# Tuning a minibinder against a bacterial response regulator domain

The target was a bacterial protein containing a response regulatory domain.

Target sequence: MKTLVVDDEKKIADVLAQRLVLRGFDATPVYDGGTALSLLGKGSFDSMILDLRLPDIDGIEVLRKTLEAFPHMRVVILSGHANDQDFKTCLELGAIACFHKPGKISELQAALTQSSENKNASH

Starting binder, 87 residues: SEEEEEEEEEELRRVMELVAEYSYKLQRIIKKGAKENSPEEVIEALRKILRKLEELKDKIKSPSVREWMEEEIEDYRKLLEKFLAAQ

A model of the two together, with the target as the first chain:
């Protein structure tokens, strides 16, 4: 699964991408919204983990543009300071899940790979 | 309390810094091992990382940081098993 990891905190983006690689993802870290949107336009990504606090573009705007261009993109929000309204807005725009940092890698992976069969089988 | 939250954040930051350092080195070692068809350096690096993460985990007070570390440790164990099985 080709996944973009968007977080302006380089250590977080790098560690998260590496953890996904260890779990069999093709994960690429990026550190701002502009680079994220550029790579989405050049590549074939299946999913994105998106921090809402970015230095150049509002993360909610990155989410909106991503889903307008790629309606099937699986977007998971991972944020340290998002409030309930921010998460509600992201879900309304089409994010599939929202988590507070640091986020458990097992939950992030489950959200990124979820299928109706896997969700129905959750015990 | 504010002091417990600050200590937890400090512990998480320390752990993330260590993991980031090893993650970068591990990527380079994995690429070298695959190119040379020689997994022994990767296996040694993984064993070293696992030892250090287990030792650090024993010193972590926050349960949530310890849980985060346990997932990381399990991921490295599974990767090590894959390299050992490929020999």

The site spanned a target helix bearing K11, I12, V15, Q18, R19 and R23, and a neighboring stretch where the loop carrying P102 and K104 ran into a helix at I105 and S106. The binder faced it with helices 1 and 3.

Every structure and binding outcome here was computed, and none was measured. Each trial mutated the parent, the best binder up to that point, and only variants that improved on it were carried forward.

## Helices 1 and 3 around the site

Trial 1 made L18R in helix 1, where the leucine had no steady target contact. The predicted verdict was beneficial, and the variant became the parent. R18 made no steady contact either, but binder R13 gained a salt bridge to target E9, so the benefit may have been indirect.

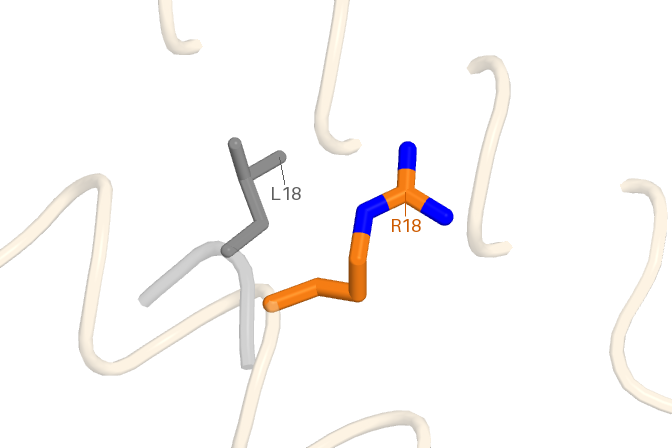
Close-up of L18R, with no target residue near enough to draw; close-ups show old side chains in gray, new ones in orange and target residues in blue. In every panel, a dashed line is a polar contact in that particular model; some don't hold up in repeat predictions, and the text doesn't count them.

Trial 2 made E9S/E71Y. Binder E9 had hydrogen-bonded to target H81. E71, in helix 3, had packed against target K104 and I105 and hydrogen-bonded to S106 and the backbone of I105 and S106. The modelled interface became far weaker, and no reliable pose emerged. A carboxylate suits the exposed backbone amides at the start of a helix, so losing E71 was a plausible cause, though E9S was not ruled out.

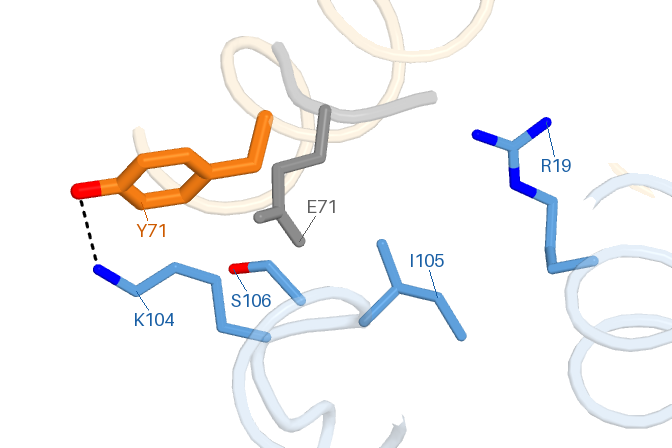
Close-up of E71Y with target R19, K104, I105 and S106.

Trial 3 made S64V in helix 3, where the serine only grazed target P102. The variant was predicted to associate more readily than the parent and replaced it. V64 packed against P102, and the nonpolar contact with the proline ring apparently outweighed a lost hydrogen bond between binder S23 and target Q18.

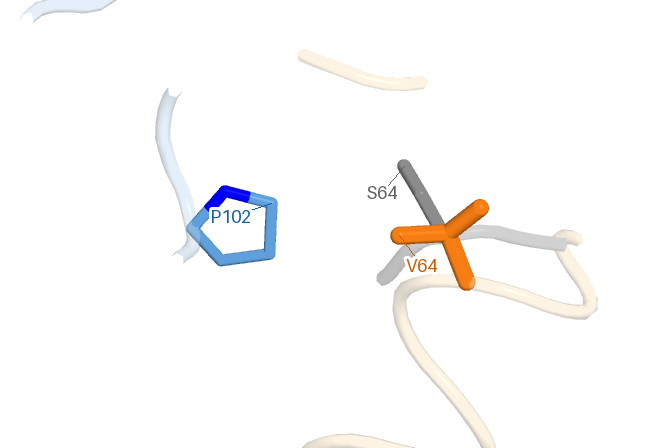
Close-up of S64V with target P102.

## Along helix 1

Trial 4 made M16L, at a methionine resting on target I12 and V15. Predicted affinity was essentially unchanged. Leucine covered the same residues, suggesting that either hydrophobic side chain could serve this patch.

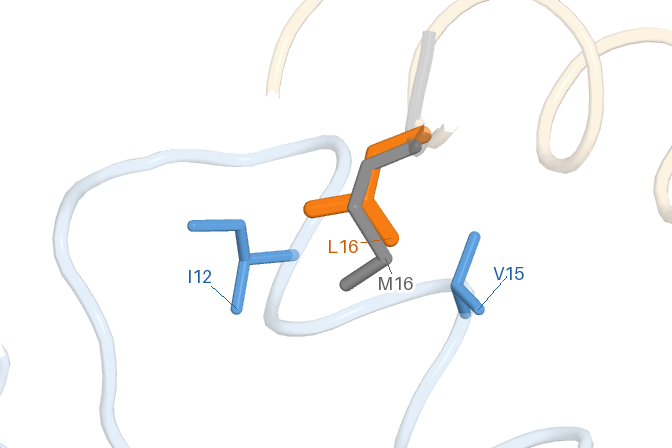
Close-up of M16L with target I12 and V15.

Trial 5 made E7R, at a glutamate with no lasting target contact. The computed effect was inconsequential. The arginine also found no partner, which probably explained why reversing the charge mattered so little.

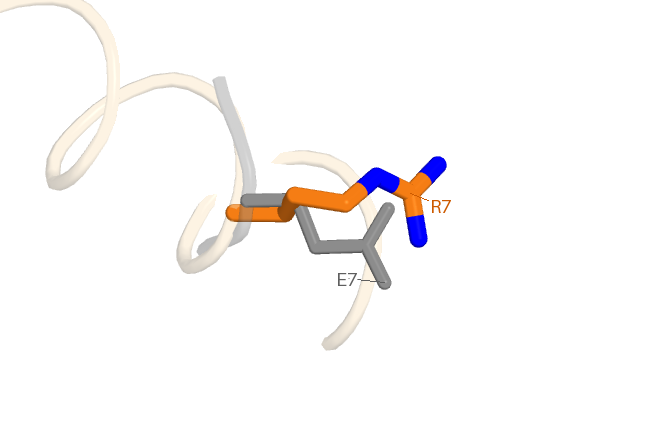
Close-up of E7R, with no target residue within drawing range.

Trial 6 made R13K/Q27V. Binder R13 had formed the salt bridge to target E9, and Q27 had packed against target Q18. Under these mutations, the predicted interface became much weaker. K13 kept the bridge, V27 met target L22, and binder Y24 settled against Q18. However, binder M16 and V19 lost target V15, and V64 lost P102. That loss of hydrophobic packing likely did the damage, though neither mutation was tested alone.

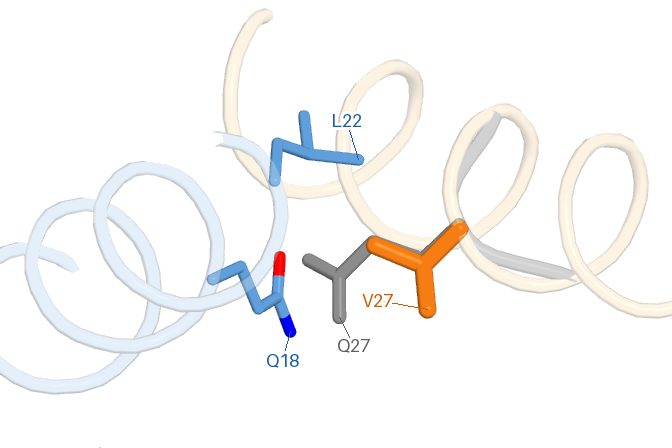
Close-up of Q27V with target Q18 and L22, the parent laid onto the new pose.

## Across from target H81 and R19

Trial 7 made E9R/M16L/E72V. Binder E9 had only brushed target H81, M16 had packed on target I12 and V15, and E72, in helix 3, had packed against target R19 and formed a salt bridge with it. The variant was predicted to associate far more readily and became the parent.

R9 packed on H81, L16 added target K11 to its contacts, and V72 lay against R19 without the bridge. Binder S23 and Y76 gained hydrogen bonds to target Q18, while W68 lost V15. Since M16L alone had been neutral, the gain probably involved E9R, E72V or the combination.

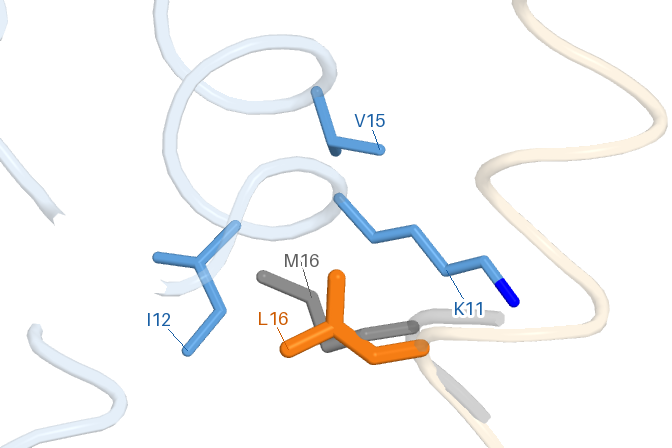
Close-up of M16L with target K11, I12 and V15.

Trial 8 made R13K/E67F/E71I. Binder R13 had paired with target E9, and E67, in helix 3, had packed on and formed a salt bridge with target K104. E71 had bridged to target R19 besides holding K104, I105 and S106. Predicted affinity fell sharply, and the model could not place the binder with confidence. Replacing both acids with hydrophobic side chains plausibly left the target's charges and backbone amides without partners.

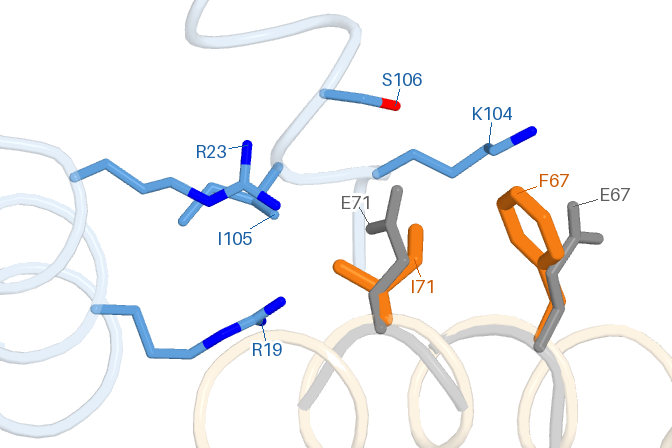
Close-up of E71I/E67F with target R19, R23, K104, I105 and S106, the variant laid onto the parent's pose.

Trial 9 made E71N/Y76W in helix 3. E71 had linked target R19 to the K104–S106 stretch, while Y76 had hydrogen-bonded to target Q18 and packed on L22. The computed verdict was strongly detrimental. N71 made only glancing contact with R19, as did W76 with L22, and binder S23 lost its backbone hydrogen bond to Q18. Asparagine lacks glutamate's charge and reach, and tryptophan lacks the tyrosine hydroxyl, so either could have contributed.

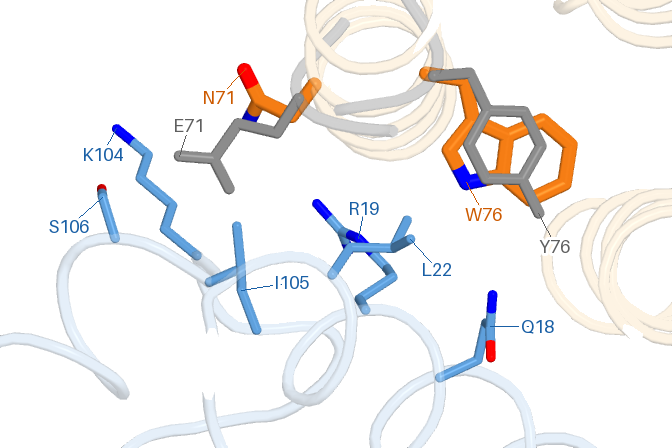
Close-up of E71N/Y76W with target Q18, R19, L22, K104, I105 and S106.

## Helix 1 and the loop after it

Trial 10 made I30L in helix 1, where the isoleucine had no steady target contact. The modelled interface became neither stronger nor weaker. L30 also stayed clear of the target, as might be expected for a conservative swap outside the interface.

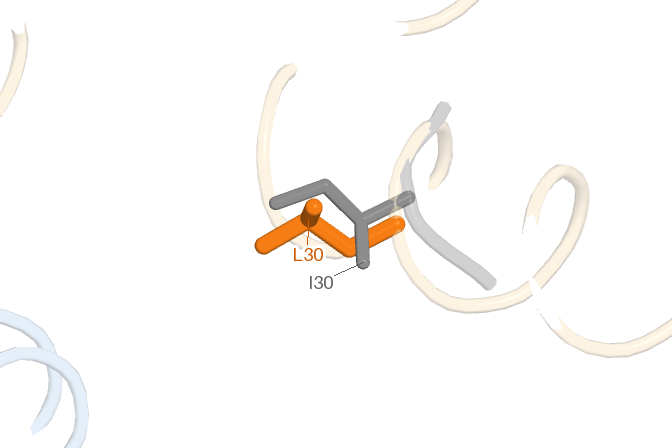
Close-up of I30L, with no target residue close enough to show.

Trial 11 made R13Y, at the arginine paired with target E9. The variant was predicted to associate about as readily as the parent. Y13 hydrogen-bonded to E9 and packed on both E9 and target I12, which may have made up for the missing salt bridge.

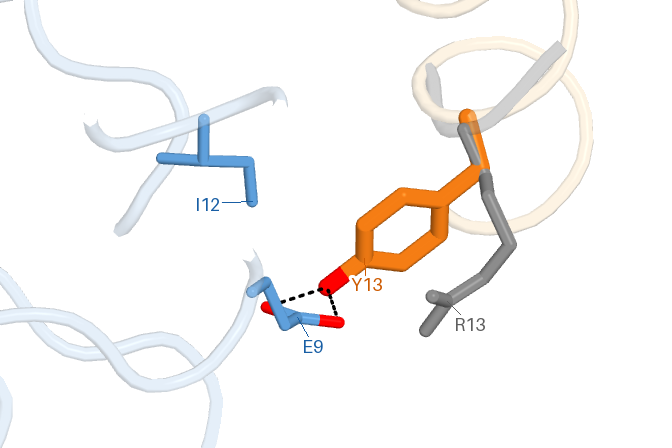
Close-up of R13Y with target E9 and I12.

Trial 12 made N37G, at a loop residue with no stable contact to the target. Predicted affinity was neither gained nor lost. Glycine made no contact either, and the loop seemed to tolerate the added flexibility.

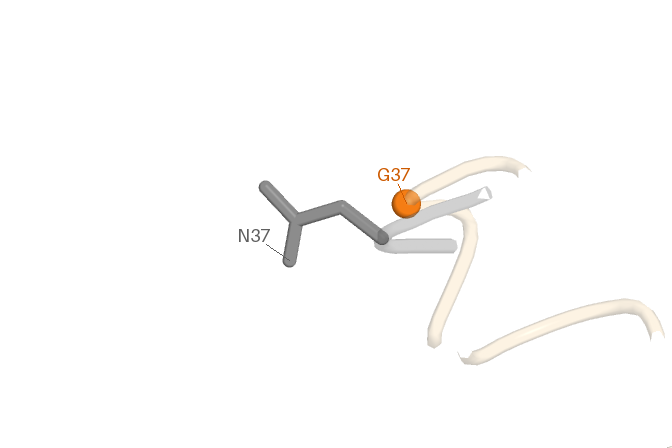
Close-up of N37G, with no target residue near enough to appear.

## Helix 3 and its neighbors at the target's basic patch

Trial 13 made R9H/E67R/E71T. Binder R9 had packed on target H81, E67 had paired with target K104, and E71 had engaged target R19 and K104–S106. The prediction was strongly detrimental. H9 kept the packing and added a hydrogen bond to H81, but R67 had no steady contact and T71 only hydrogen-bonded to R19. The likely cost was the lost hold on K104–S106, with a positive charge replacing the lysine's acidic partner.

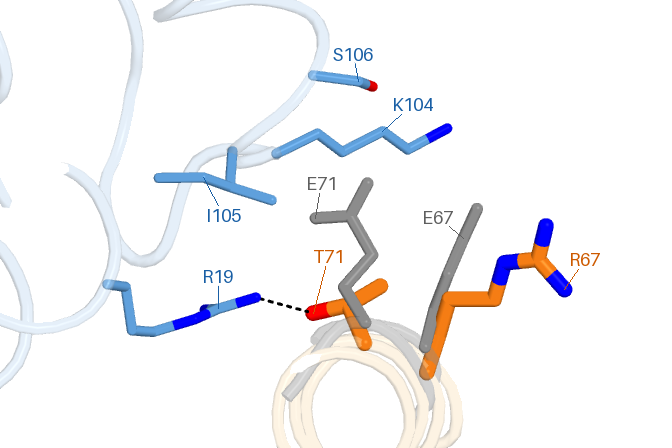
Close-up of E71T/E67R with target R19, K104, I105 and S106.

Trial 14 made V72F, at the valine lying against target R19. The modelled interface became far weaker. F72 reached target V15 as well as R19, but binder Y76 lost its hydrogen bond to target Q18. The ring was probably too bulky and disturbed its neighbors despite the added contact.

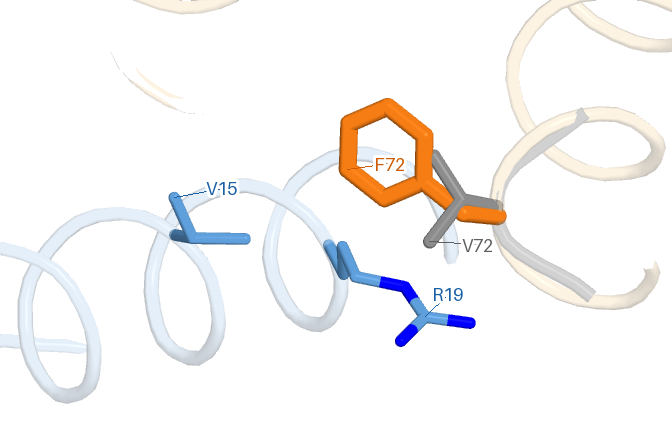
Close-up of V72F with target V15 and R19.

Trial 15 made L12N/D75S. Binder L12, in helix 1, had packed on target P102, and D75, in helix 3, had formed salt bridges with target R19 and R23. The variant was predicted to associate far less readily and had no dependable pose. It gave up both a hydrophobic partner for the proline and a countercharge for the arginines, and either loss could have been responsible.

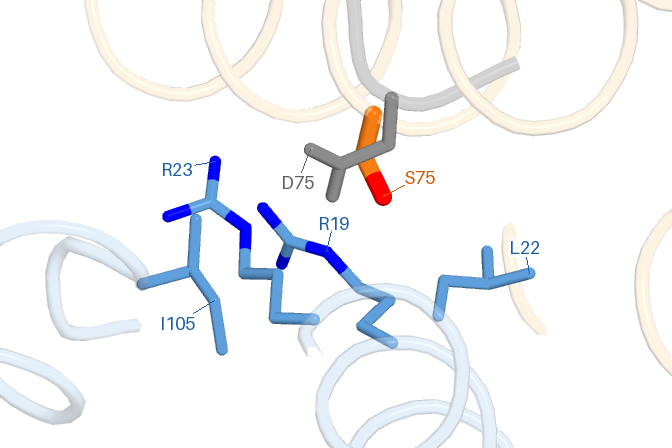
Close-up of D75S with target R19, L22, R23 and I105.

Trial 16 made L16M/E71D/L79I. Binder L16 had covered target K11, I12 and V15, E71 had held target R19 and K104–S106, and L79, in helix 3, had packed on target L22. Much of the predicted affinity was lost. M16 touched only I12, and although I79 kept L22, binder Y76 lost it. D71 still bonded to R19 and the I105 backbone but lost the S106 bond and the packing. Methionine had matched leucine in trial 4, so the shorter acid or I79 seemed the likelier cause.

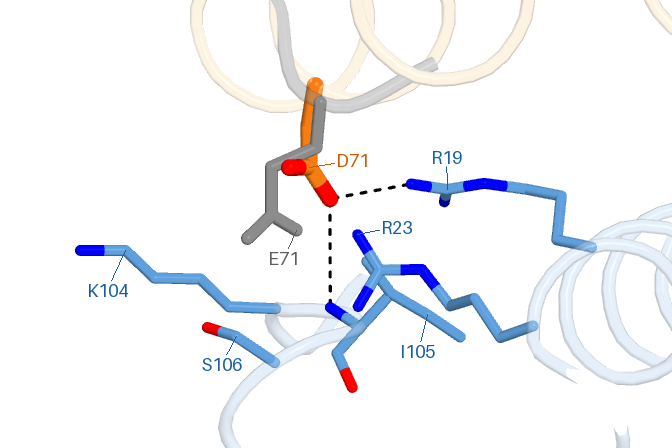
Close-up of E71D with target R19, R23, K104, I105 and S106.

Trial 17 made E67D/E71F/D75E. These binder acids had paired with target K104, R19 and R23, with E71 also bonding to I105 and S106. The computed verdict was severely detrimental, and the binder adopted a different pose. D67 bridged to target K65, F71 packed on target I57, E61 and K65, and E75 packed on I57 and E61. D67 and E75 also lay near like charges, target E68 and E61 respectively. The altered acidic cluster apparently no longer held the original site.

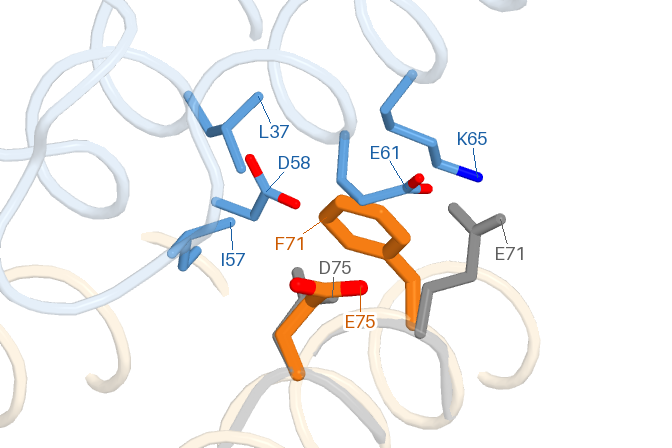
Close-up of E71F/D75E with target L37, I57, D58, E61 and K65, the parent laid onto the new pose.

Trial 18 made R13E/E71D/V72I. Binder R13 had paired with target E9, E71 had spanned target R19 and K104–S106, and V72 had packed on R19. The predicted interface became weaker. I72 kept its packing, but E13 had no steady contact and D71 only skimmed R19 and K104. Aspartate again seemed too short, though the charge reversal near target E9 may also have cost something.

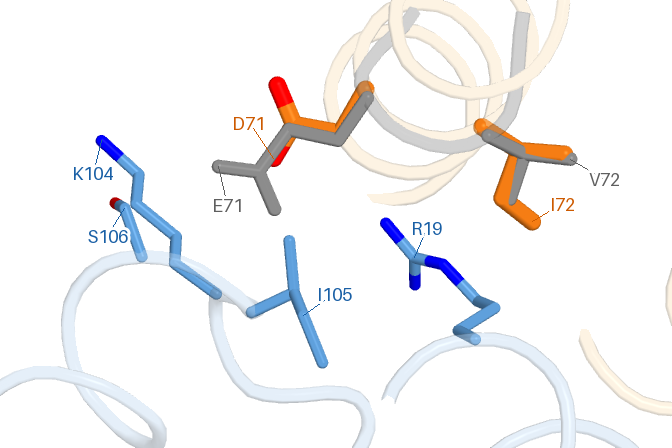
Close-up of E71D/V72I with target R19, K104, I105 and S106.

## Helix 1 opposite target Q18

Trial 19 made S23A/Q27E. Binder S23 had hydrogen-bonded to target Q18 through both backbone and side chain, and Q27 had packed against it. The variant was predicted to associate more readily and became the parent. A23 kept only the backbone bond, and E27 scarcely reached Q18. These contacts did not explain the gain, though alanine's preference for helices may have helped.

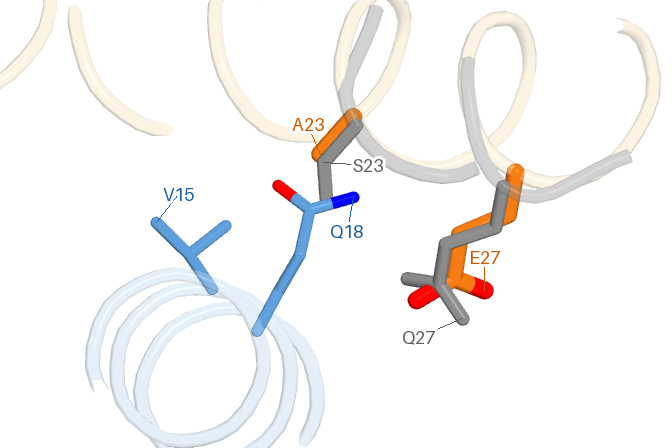
Close-up of S23A/Q27E with target V15 and Q18.

## What the target wanted from a binder

The best design carried E9R/M16L/L18R/S23A/Q27E/S64V/E72V. It was predicted to bind far better than the starting binder, with a confidently modelled interface.

Final sequence: SEEEEEEEREELRRVLERVAEYAYKLERIIKKGAKENSPEEVIEALRKILRKLEELKDKIKSPVVREWMEEVIEDYRKLLEKFLAAQ

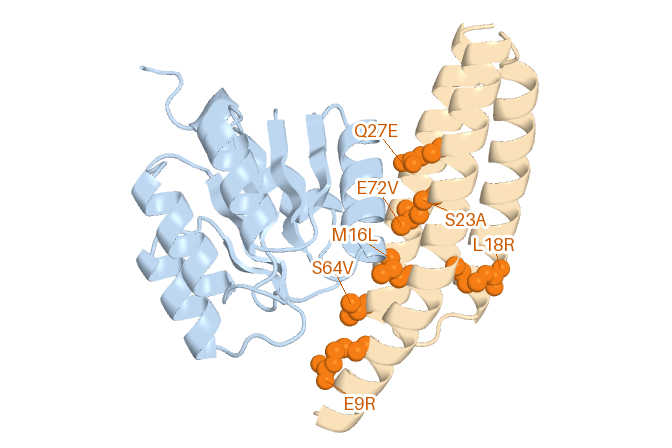
The whole final complex, with the target in pale blue, the binder in pale orange and side chains that differ from the start as orange spheres.

The predictions favored acids on helix 3 facing the target's basic patch: binder E71 at target K104–S106 and D75 at R19 and R23. Every variant that replaced E71 did worse, even with aspartate, although each carried other mutations too.

They also favored hydrophobic cover. Binder L12, V64 and W68 surrounded target P102, with V64 supported by a single mutation. Leucine or methionine at binder position 16 suited target I12 and V15, a compact valine at 72 suited R19, and L79 covered L22.

Polar contacts completed the modelled interface. Binder Y76 and the backbone of A23 hydrogen-bonded to target Q18, E17 paired with target K11, Y24 bonded to target D14, and R9 packed on target H81.

The predictions argued against a bulky ring at binder position 72, and against combinations that removed or resized the acids at 67, 71 and 75 or made position 12 polar. Binder position 13 accepted arginine or tyrosine, and the swaps tried at positions 7, 30 and 37, away from the target, made little predicted difference.